The target was the cell division protein SepF from environmental samples, possibly a single domain of it: MIVHRAVLDDITGIPDILDWLSDGDIVILEMSRLLTAETELKMAVDKIQSFVEADMAGEVIRLGQSRLLLLPSTFDISEGESFAY

The starting binder was a nanobody (VHH), numbered sequentially along its chain: QVQLVESGGGLVQAGGSLTLSCVASGRTSSIKVVGWFRQAPGKEREFVAAIYRSSGTTNYADSVKGRFTISRDDAKNTVYLQMNSLKPEETAVYYCAAGLPVWGGISPSDYDYWGQGTQVTVSS

Structure prediction before any mutation:
């Protein structure tokens, strides 16, 4: 298992990201080069979310203003819970 | 289906504070973002603030930064909007909205579920 840190320049980078996730790896994806190209950014993120969550049963999480955390299907996200003792 | 119910609106003097609540019920597991919008009479719905699931990332309209705080209590399926130093021009109906896209932002079209709204009136 590898944690990849990658920068997405445009939608042509998406296939490599999906290959890493299919191998069971984690991806931290930097989107900052697309922040001024709002339409392209939204199209890229929607495409990534569809492939990762609908097709691969993984998870996509927004980290701050410019990043995504992409998880393969072998990981679950714990929702925050309150505990009372 | 997801239902959203806002509460906490009312009348407040300028410079005052209010806390709005948004309680979500139904199939909430697919929700990636909860946002607050507001609509003054004769105007378009305007983005106020959003909070993103899991990471707790927040986003604010420039006009409210430093005065408004969005937060959540996952155990209650509730999102809060703390509004401080309120101005008369912030009089509007405030709507809670929930979205499925992870990058849901300032556009109402990014949000799939909407509450019925709660009135906030700021008197001078």

All structures and binding changes reported here were predicted by computation, and none was measured.

The first mutant was S54L+W103Y. Binder S54 in CDR2 had touched target I61, and W103 in CDR3 had lain against target M31, L41, V45, R62, Q65, S66 and L68. Predicted binding was improved, and this became the current lead. L54 extended to target I77 and E79, while Y103 gave up Q65, S66 and L68 but hydrogen-bonded to E38 and, through its backbone, to K42. Either the larger nonpolar side chain or the new polar contacts could have helped.

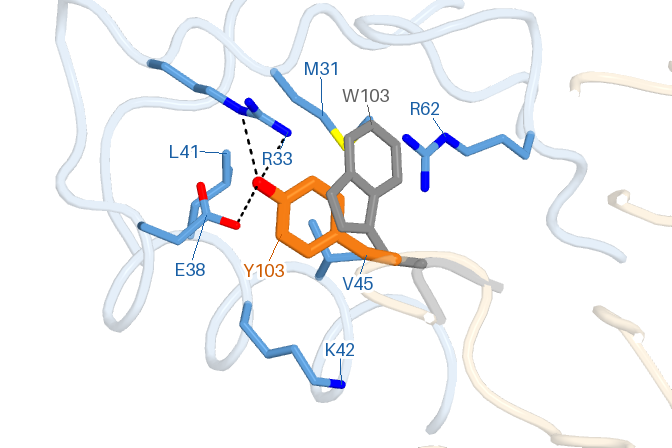
W103Y near target M31, E38, L41, K42, V45 and R62, with the old side chain gray, the new one orange and target residues blue. Here and below, any dashes link polar atoms that lie close in one sampled model; the description keeps to bonds found in a majority of the models.

R53K+Y103T altered the CDR2 arginine that formed salt bridges with target E59 and E79, along with the newly introduced tyrosine. Predicted affinity decreased sharply, and the model could not place the binder reliably. Threonine was probably too small to cover the surface around target L41 and V45, although the lysine may also have contributed.

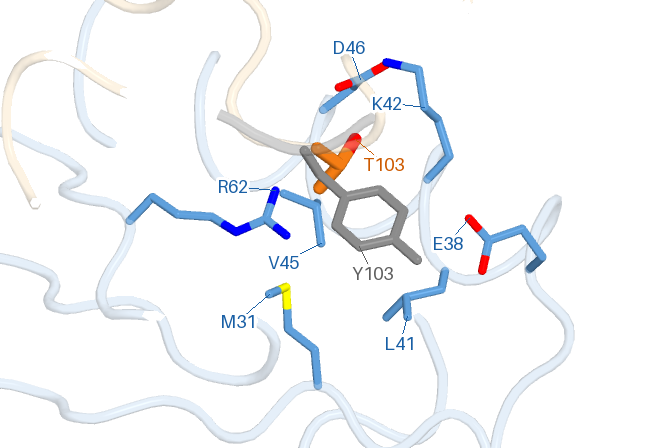
Y103T, overlaid on the earlier pose, near target E38, L41, K42, V45 and R62.

In T57I+G104L, the original CDR2 threonine had hydrogen-bonded to the backbone of target G64, and the CDR3 glycine had only grazed target K42 and R62. The mutant was a much poorer predicted binder, with no dependable binding mode. Isoleucine lacks the hydroxyl for that bond, and replacing a flexible glycine may have strained CDR3.

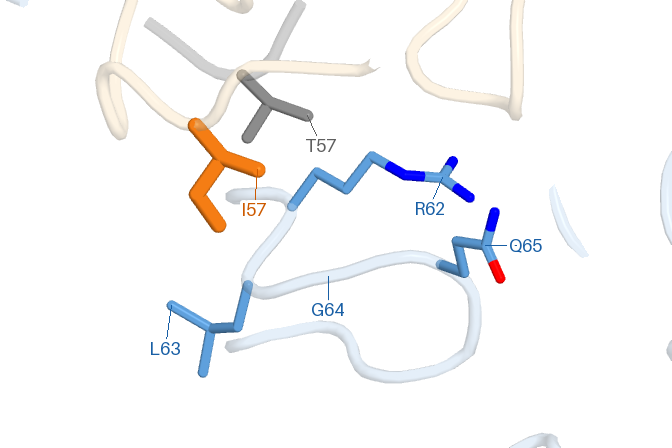
T57I beside target R62, L63, G64 and Q65.

R53L+Y103H again changed the binder's partner for target E59 and E79 and the ring bonded to target E38. Predicted binding was greatly reduced, and the geometry of the complex was uncertain. Leucine cannot form salt bridges, and histidine is smaller and more polar than tyrosine, so both sites may have suffered.

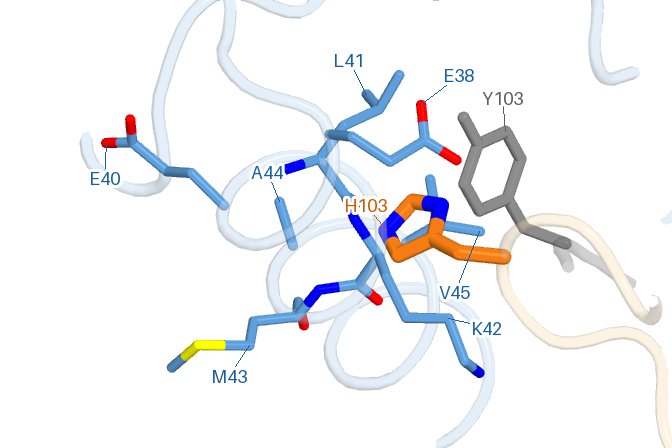
Y103H, overlaid on the earlier pose, near target E38, L41, K42 and V45.

Y52W+L54F changed two CDR2 residues: Y52 had rested against and hydrogen-bonded to target R62, and L54 had contacted target I61, I77 and E79. The pair was expected to enhance affinity and was carried forward as the current lead. W52 stayed against R62 without the hydrogen bond, F54 kept the leucine's partners, and binder Y103 lost its backbone bond to target K42. Broader aromatic surfaces plausibly outweighed the lost bonds, since tryptophan stacks well on arginine and phenylalanine suits exposed isoleucines.

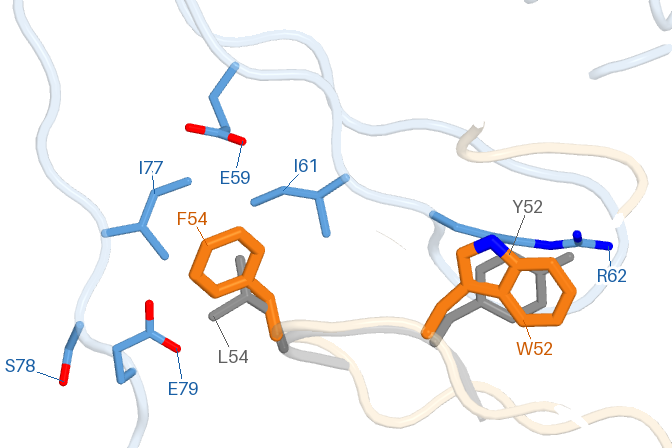
L54F and Y52W near target E59, I61, R62, I77 and E79.

F54P+Y103F replaced the phenylalanine lying over target I61, I77 and E79 and removed the hydroxyl that bonded to target E38. Predicted affinity decreased. P54 reached only I61, F103 retained only target L41, V45 and R62, and binder V102 lost a backbone bond to R62. Thinner coverage at both sites was the likely cause.

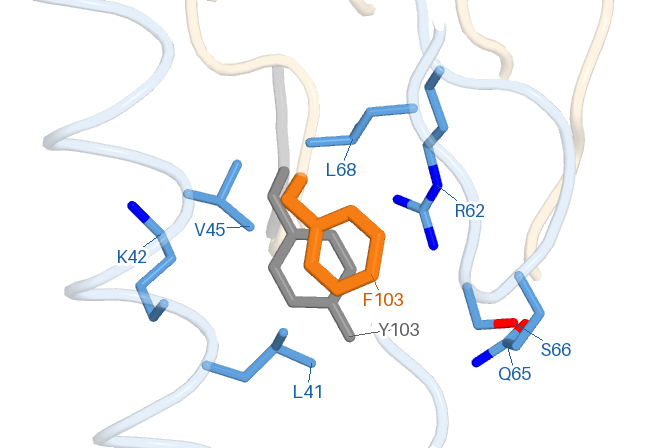
Y103F among target L41, K42, V45, R62 and L68.

T57I+Y103F removed hydroxyls from T57, which in this lead bonded to the backbone of target R62 and G64, and from Y103, the partner of target E38. The result was a far poorer predicted binder. I57 made only nonpolar contact with target L63 and G64, and F103 was again limited to L41, V45 and R62. Backbone bonds from binder T58 to target Q65 and binder V102 to target R62 also disappeared, and these losses probably added up.

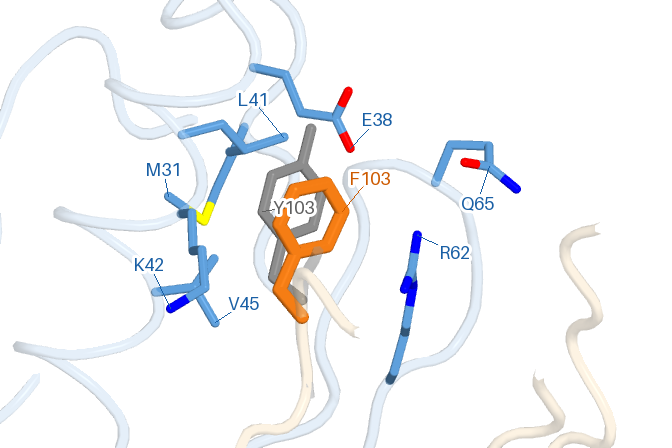
Y103F with target M31, E38, L41, K42, V45 and R62.

Y103W+D110Y restored the original tryptophan in place of the tyrosine bonded to target E38, and replaced a CDR3 aspartate that had formed a salt bridge with target K42. Predicted binding improved, making this the current lead. W103 contacted target M31, L35, L41, V45, R62, Q65, S66 and L68, and its backbone bonded to R62. Y110 lay against K42 and took over the hydrogen bond to E38. The combination apparently let the larger ring fill the hydrophobic site without leaving E38 unpaired.

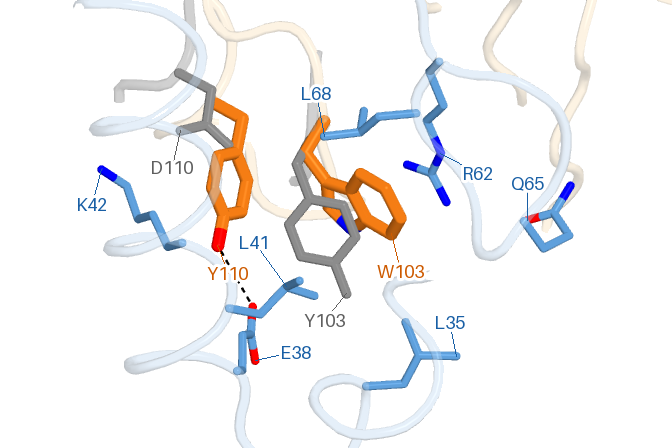
Y103W and D110Y near target L35, E38, L41, K42, R62 and L68.

K32N+F54L changed the CDR1 lysine, which bridged to target E53 and E59 and bonded to the V60 backbone, and the phenylalanine touching target E59, I61, I77 and E79. Predicted affinity fell steeply, and no reliable complex emerged. Because L54 had been accommodated in an earlier lead, loss of the lysine's charge and reach was the likelier cause.

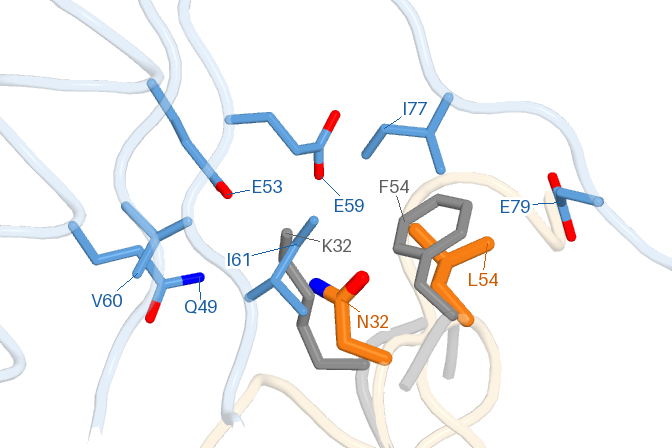
F54L and K32N, overlaid on the earlier pose, near target E53, E59, V60, I61, I77 and E79.

In R53H+Y110F, the arginine had paired with target E79, and the tyrosine had engaged target E38 and K42. These mutations were expected to reduce affinity substantially. H53 scarcely reached E79, while F110 contacted target L41 and K42 but could not bond to E38. Binder S107 and S109 bonded to E38 instead, which apparently did not offset the lost salt bridge and weakened CDR2 contacts with target L63 and G64.

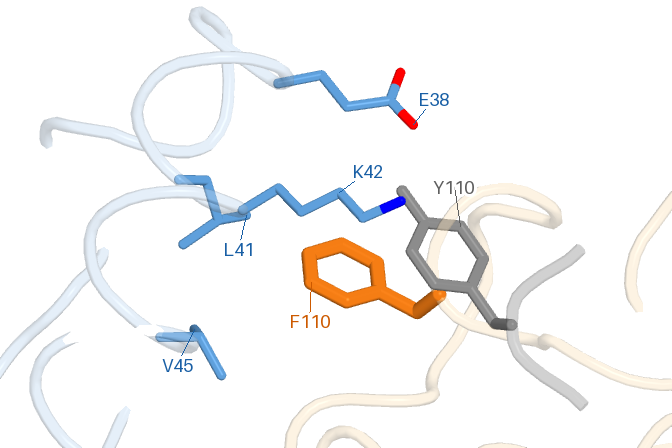
Y110F beside target E38, L41, K42 and V45.

W52D+T57N replaced the binder's ring against target R62 and its threonine bonded to the target G64 backbone. Predicted binding was severely reduced, and the binder's placement was uncertain. Although aspartate could in principle pair with R62, the result suggested that charge did not substitute for an aromatic face, with the asparagine's share unresolved.

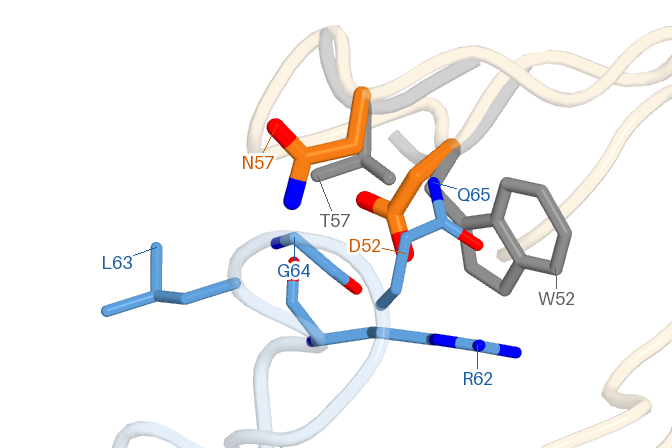
T57N and W52D, overlaid on the earlier pose, near target R62, L63, G64 and Q65.

P101Y+W103F changed a CDR3 proline at the fringe of target D46 and Q49, together with the tryptophan in the hydrophobic site. Predicted affinity decreased markedly. Y101 gained contact with target K42 and V45, but binder Y110 lost K42, and F103 no longer reached target L35 or Q65. The new tyrosine may have competed with Y110 while the smaller ring underfilled the site.

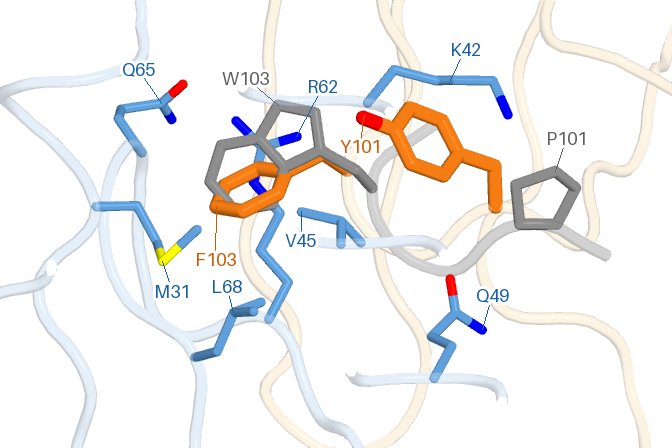
W103F and P101Y near target M31, K42, V45, Q49, R62 and L68.

L100I+V102H altered two CDR3 residues whose backbones bonded to target Q49, with V102 also fitting against target Q49, V60 and I61. This was a much poorer predicted binder, without a trustworthy modelled complex. A bulkier, polar histidine may not have fitted the valine's space, and the branched isoleucine could have shifted the loop backbone.

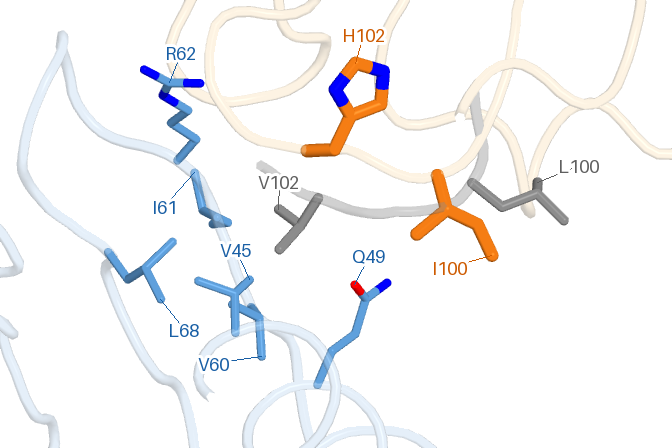
V102H and L100I, overlaid on the earlier pose, near target V45, Q49, V60 and I61.

R53K+L100S changed the arginine paired with target E79 and the leucine whose backbone bonded to target Q49. Predicted binding dropped considerably. S100 kept its backbone bond, but K53 made only marginal contact with E79, suggesting that arginine's length and shape mattered as well as its charge. Bonds from binder W103 to target R62 and binder Y110 to target E38 were also lost, so the serine may have disturbed CDR3.

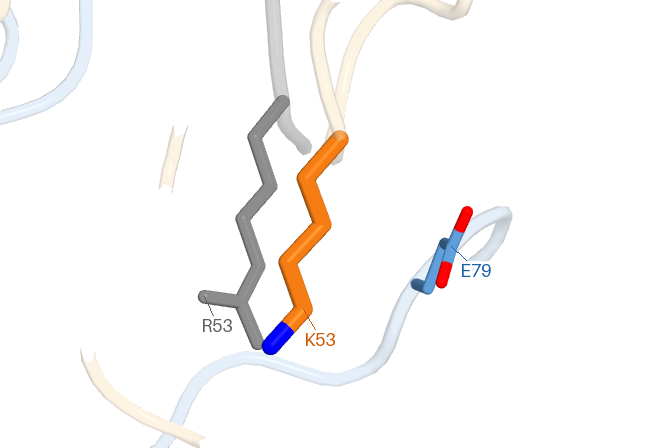
R53K beside target E79.

F54W+T57L enlarged the ring over target E59, I61, I77 and E79 and replaced the threonine bonded to target G64. Predicted binding was essentially unchanged, and the current lead was retained. W54 kept all those partners except E59, L57 leaned on target R62 and G64, and binder T58 lost its backbone bond to target Q65. Added nonpolar surface may have balanced the missing bonds, implying that the threonine hydroxyl was not indispensable.

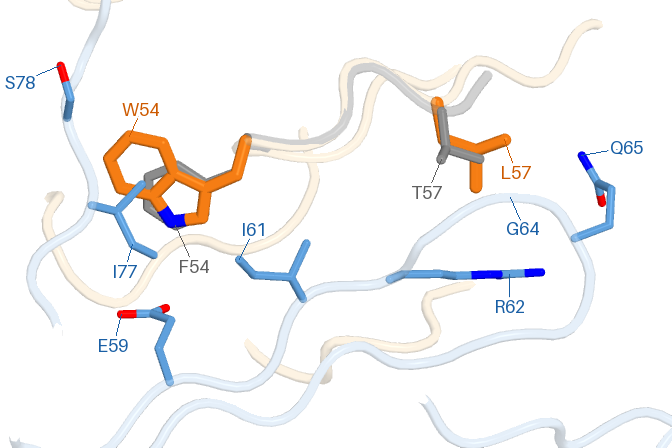
F54W and T57L near target E59, I61, R62, G64, Q65 and I77.

K32R+S55T made conservative changes to the lysine engaging target E53, E59 and V60, and to a CDR2 serine that bonded to the target R62 backbone and touched L63. The pair was expected to reduce affinity greatly. R32 kept the salt bridges but not the bond to the V60 backbone, T55 only brushed target I61, R62 and L63, and the bond from binder T58 to target Q65 was lost. Both positions probably depended on a precise fit to the target's main chain.

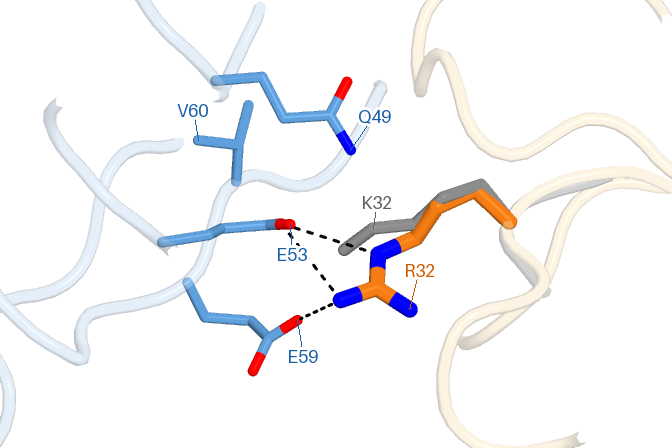
K32R near target Q49, E53, E59 and V60.

W52I+Y110N replaced the binder's aromatic residues against target R62 and against target E38 and K42. Predicted affinity was far lower, and the model settled on no convincing arrangement. Neither replacement offered a flat ring to lie along a long arginine or lysine side chain, which may explain the decline.

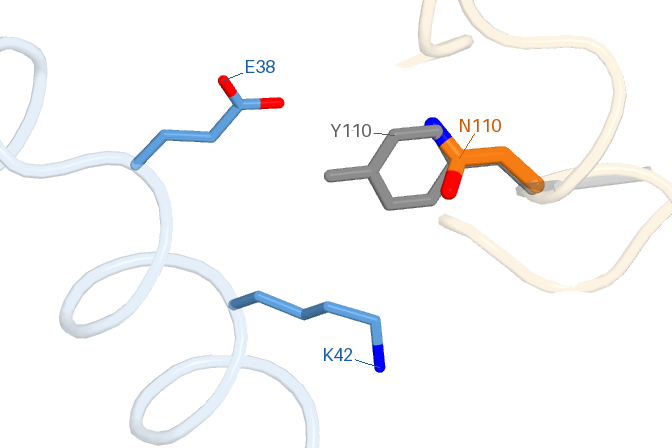
Y110N, overlaid on the earlier pose, near target E38 and K42.

F54S+W103F reduced the size of the binder residues covering the target's I61 and I77 patch and its hydrophobic site around L41, V45 and L68. Predicted binding was strongly reduced, with no well-defined complex. Shrinking both side chains together probably left too little nonpolar contact.

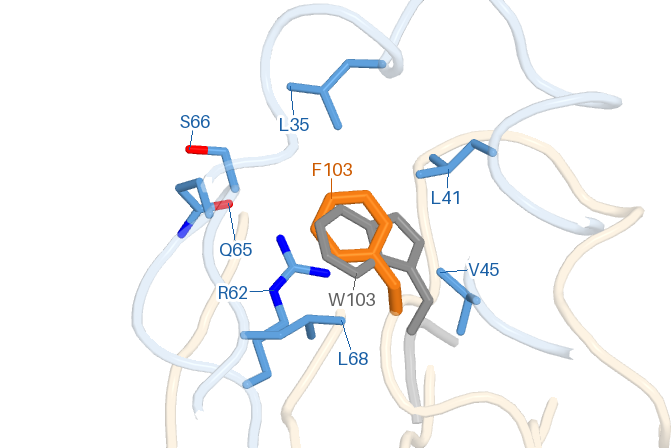
W103F among target L35, L41, V45, R62 and L68.

The best design overall was the lead obtained with Y103W+D110Y, which differed from the start by Y52W+S54F+D110Y. It was a far better predicted binder than the starting nanobody, and its interface was modelled with confidence.

Its sequence was: QVQLVESGGGLVQAGGSLTLSCVASGRTSSIKVVGWFRQAPGKEREFVAAIWRFSGTTNYADSVKGRFTISRDDAKNTVYLQMNSLKPEETAVYYCAAGLPVWGGISPSYYDYWGQGTQVTVSS

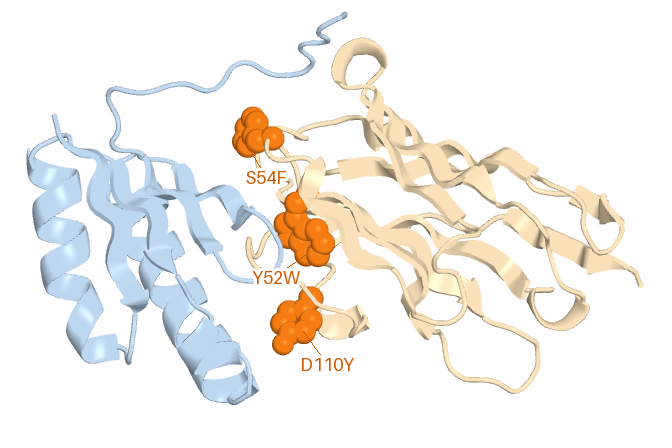
The whole final complex, with the target pale blue, the binder pale orange and side chains that differ from the start shown as orange spheres.

The predictions favored large aromatic side chains on the binder, supported by precisely placed polar contacts, although paired mutations left individual contributions uncertain. The target's hydrophobic site around M31, L35, L41, V45 and L68 was best served by binder W103, combined with Y110 to engage target E38 and K42. Target R62 favored an aromatic residue at binder position 52, and the target's I61 and I77 patch favored phenylalanine or tryptophan at position 54. Binder K32 and R53 suited the acidic target residues E53, E59 and E79. Binder S55 and T57 bonded to the target backbone, with leucine tolerated at 57 alongside W54, while the backbones of binder L100 and V102 held target Q49. The predictions argued against shrinking the aromatic residues, adding bulk at binder positions 101, 102 or 104, and replacing K32, R53 or S55, even with chemically similar residues.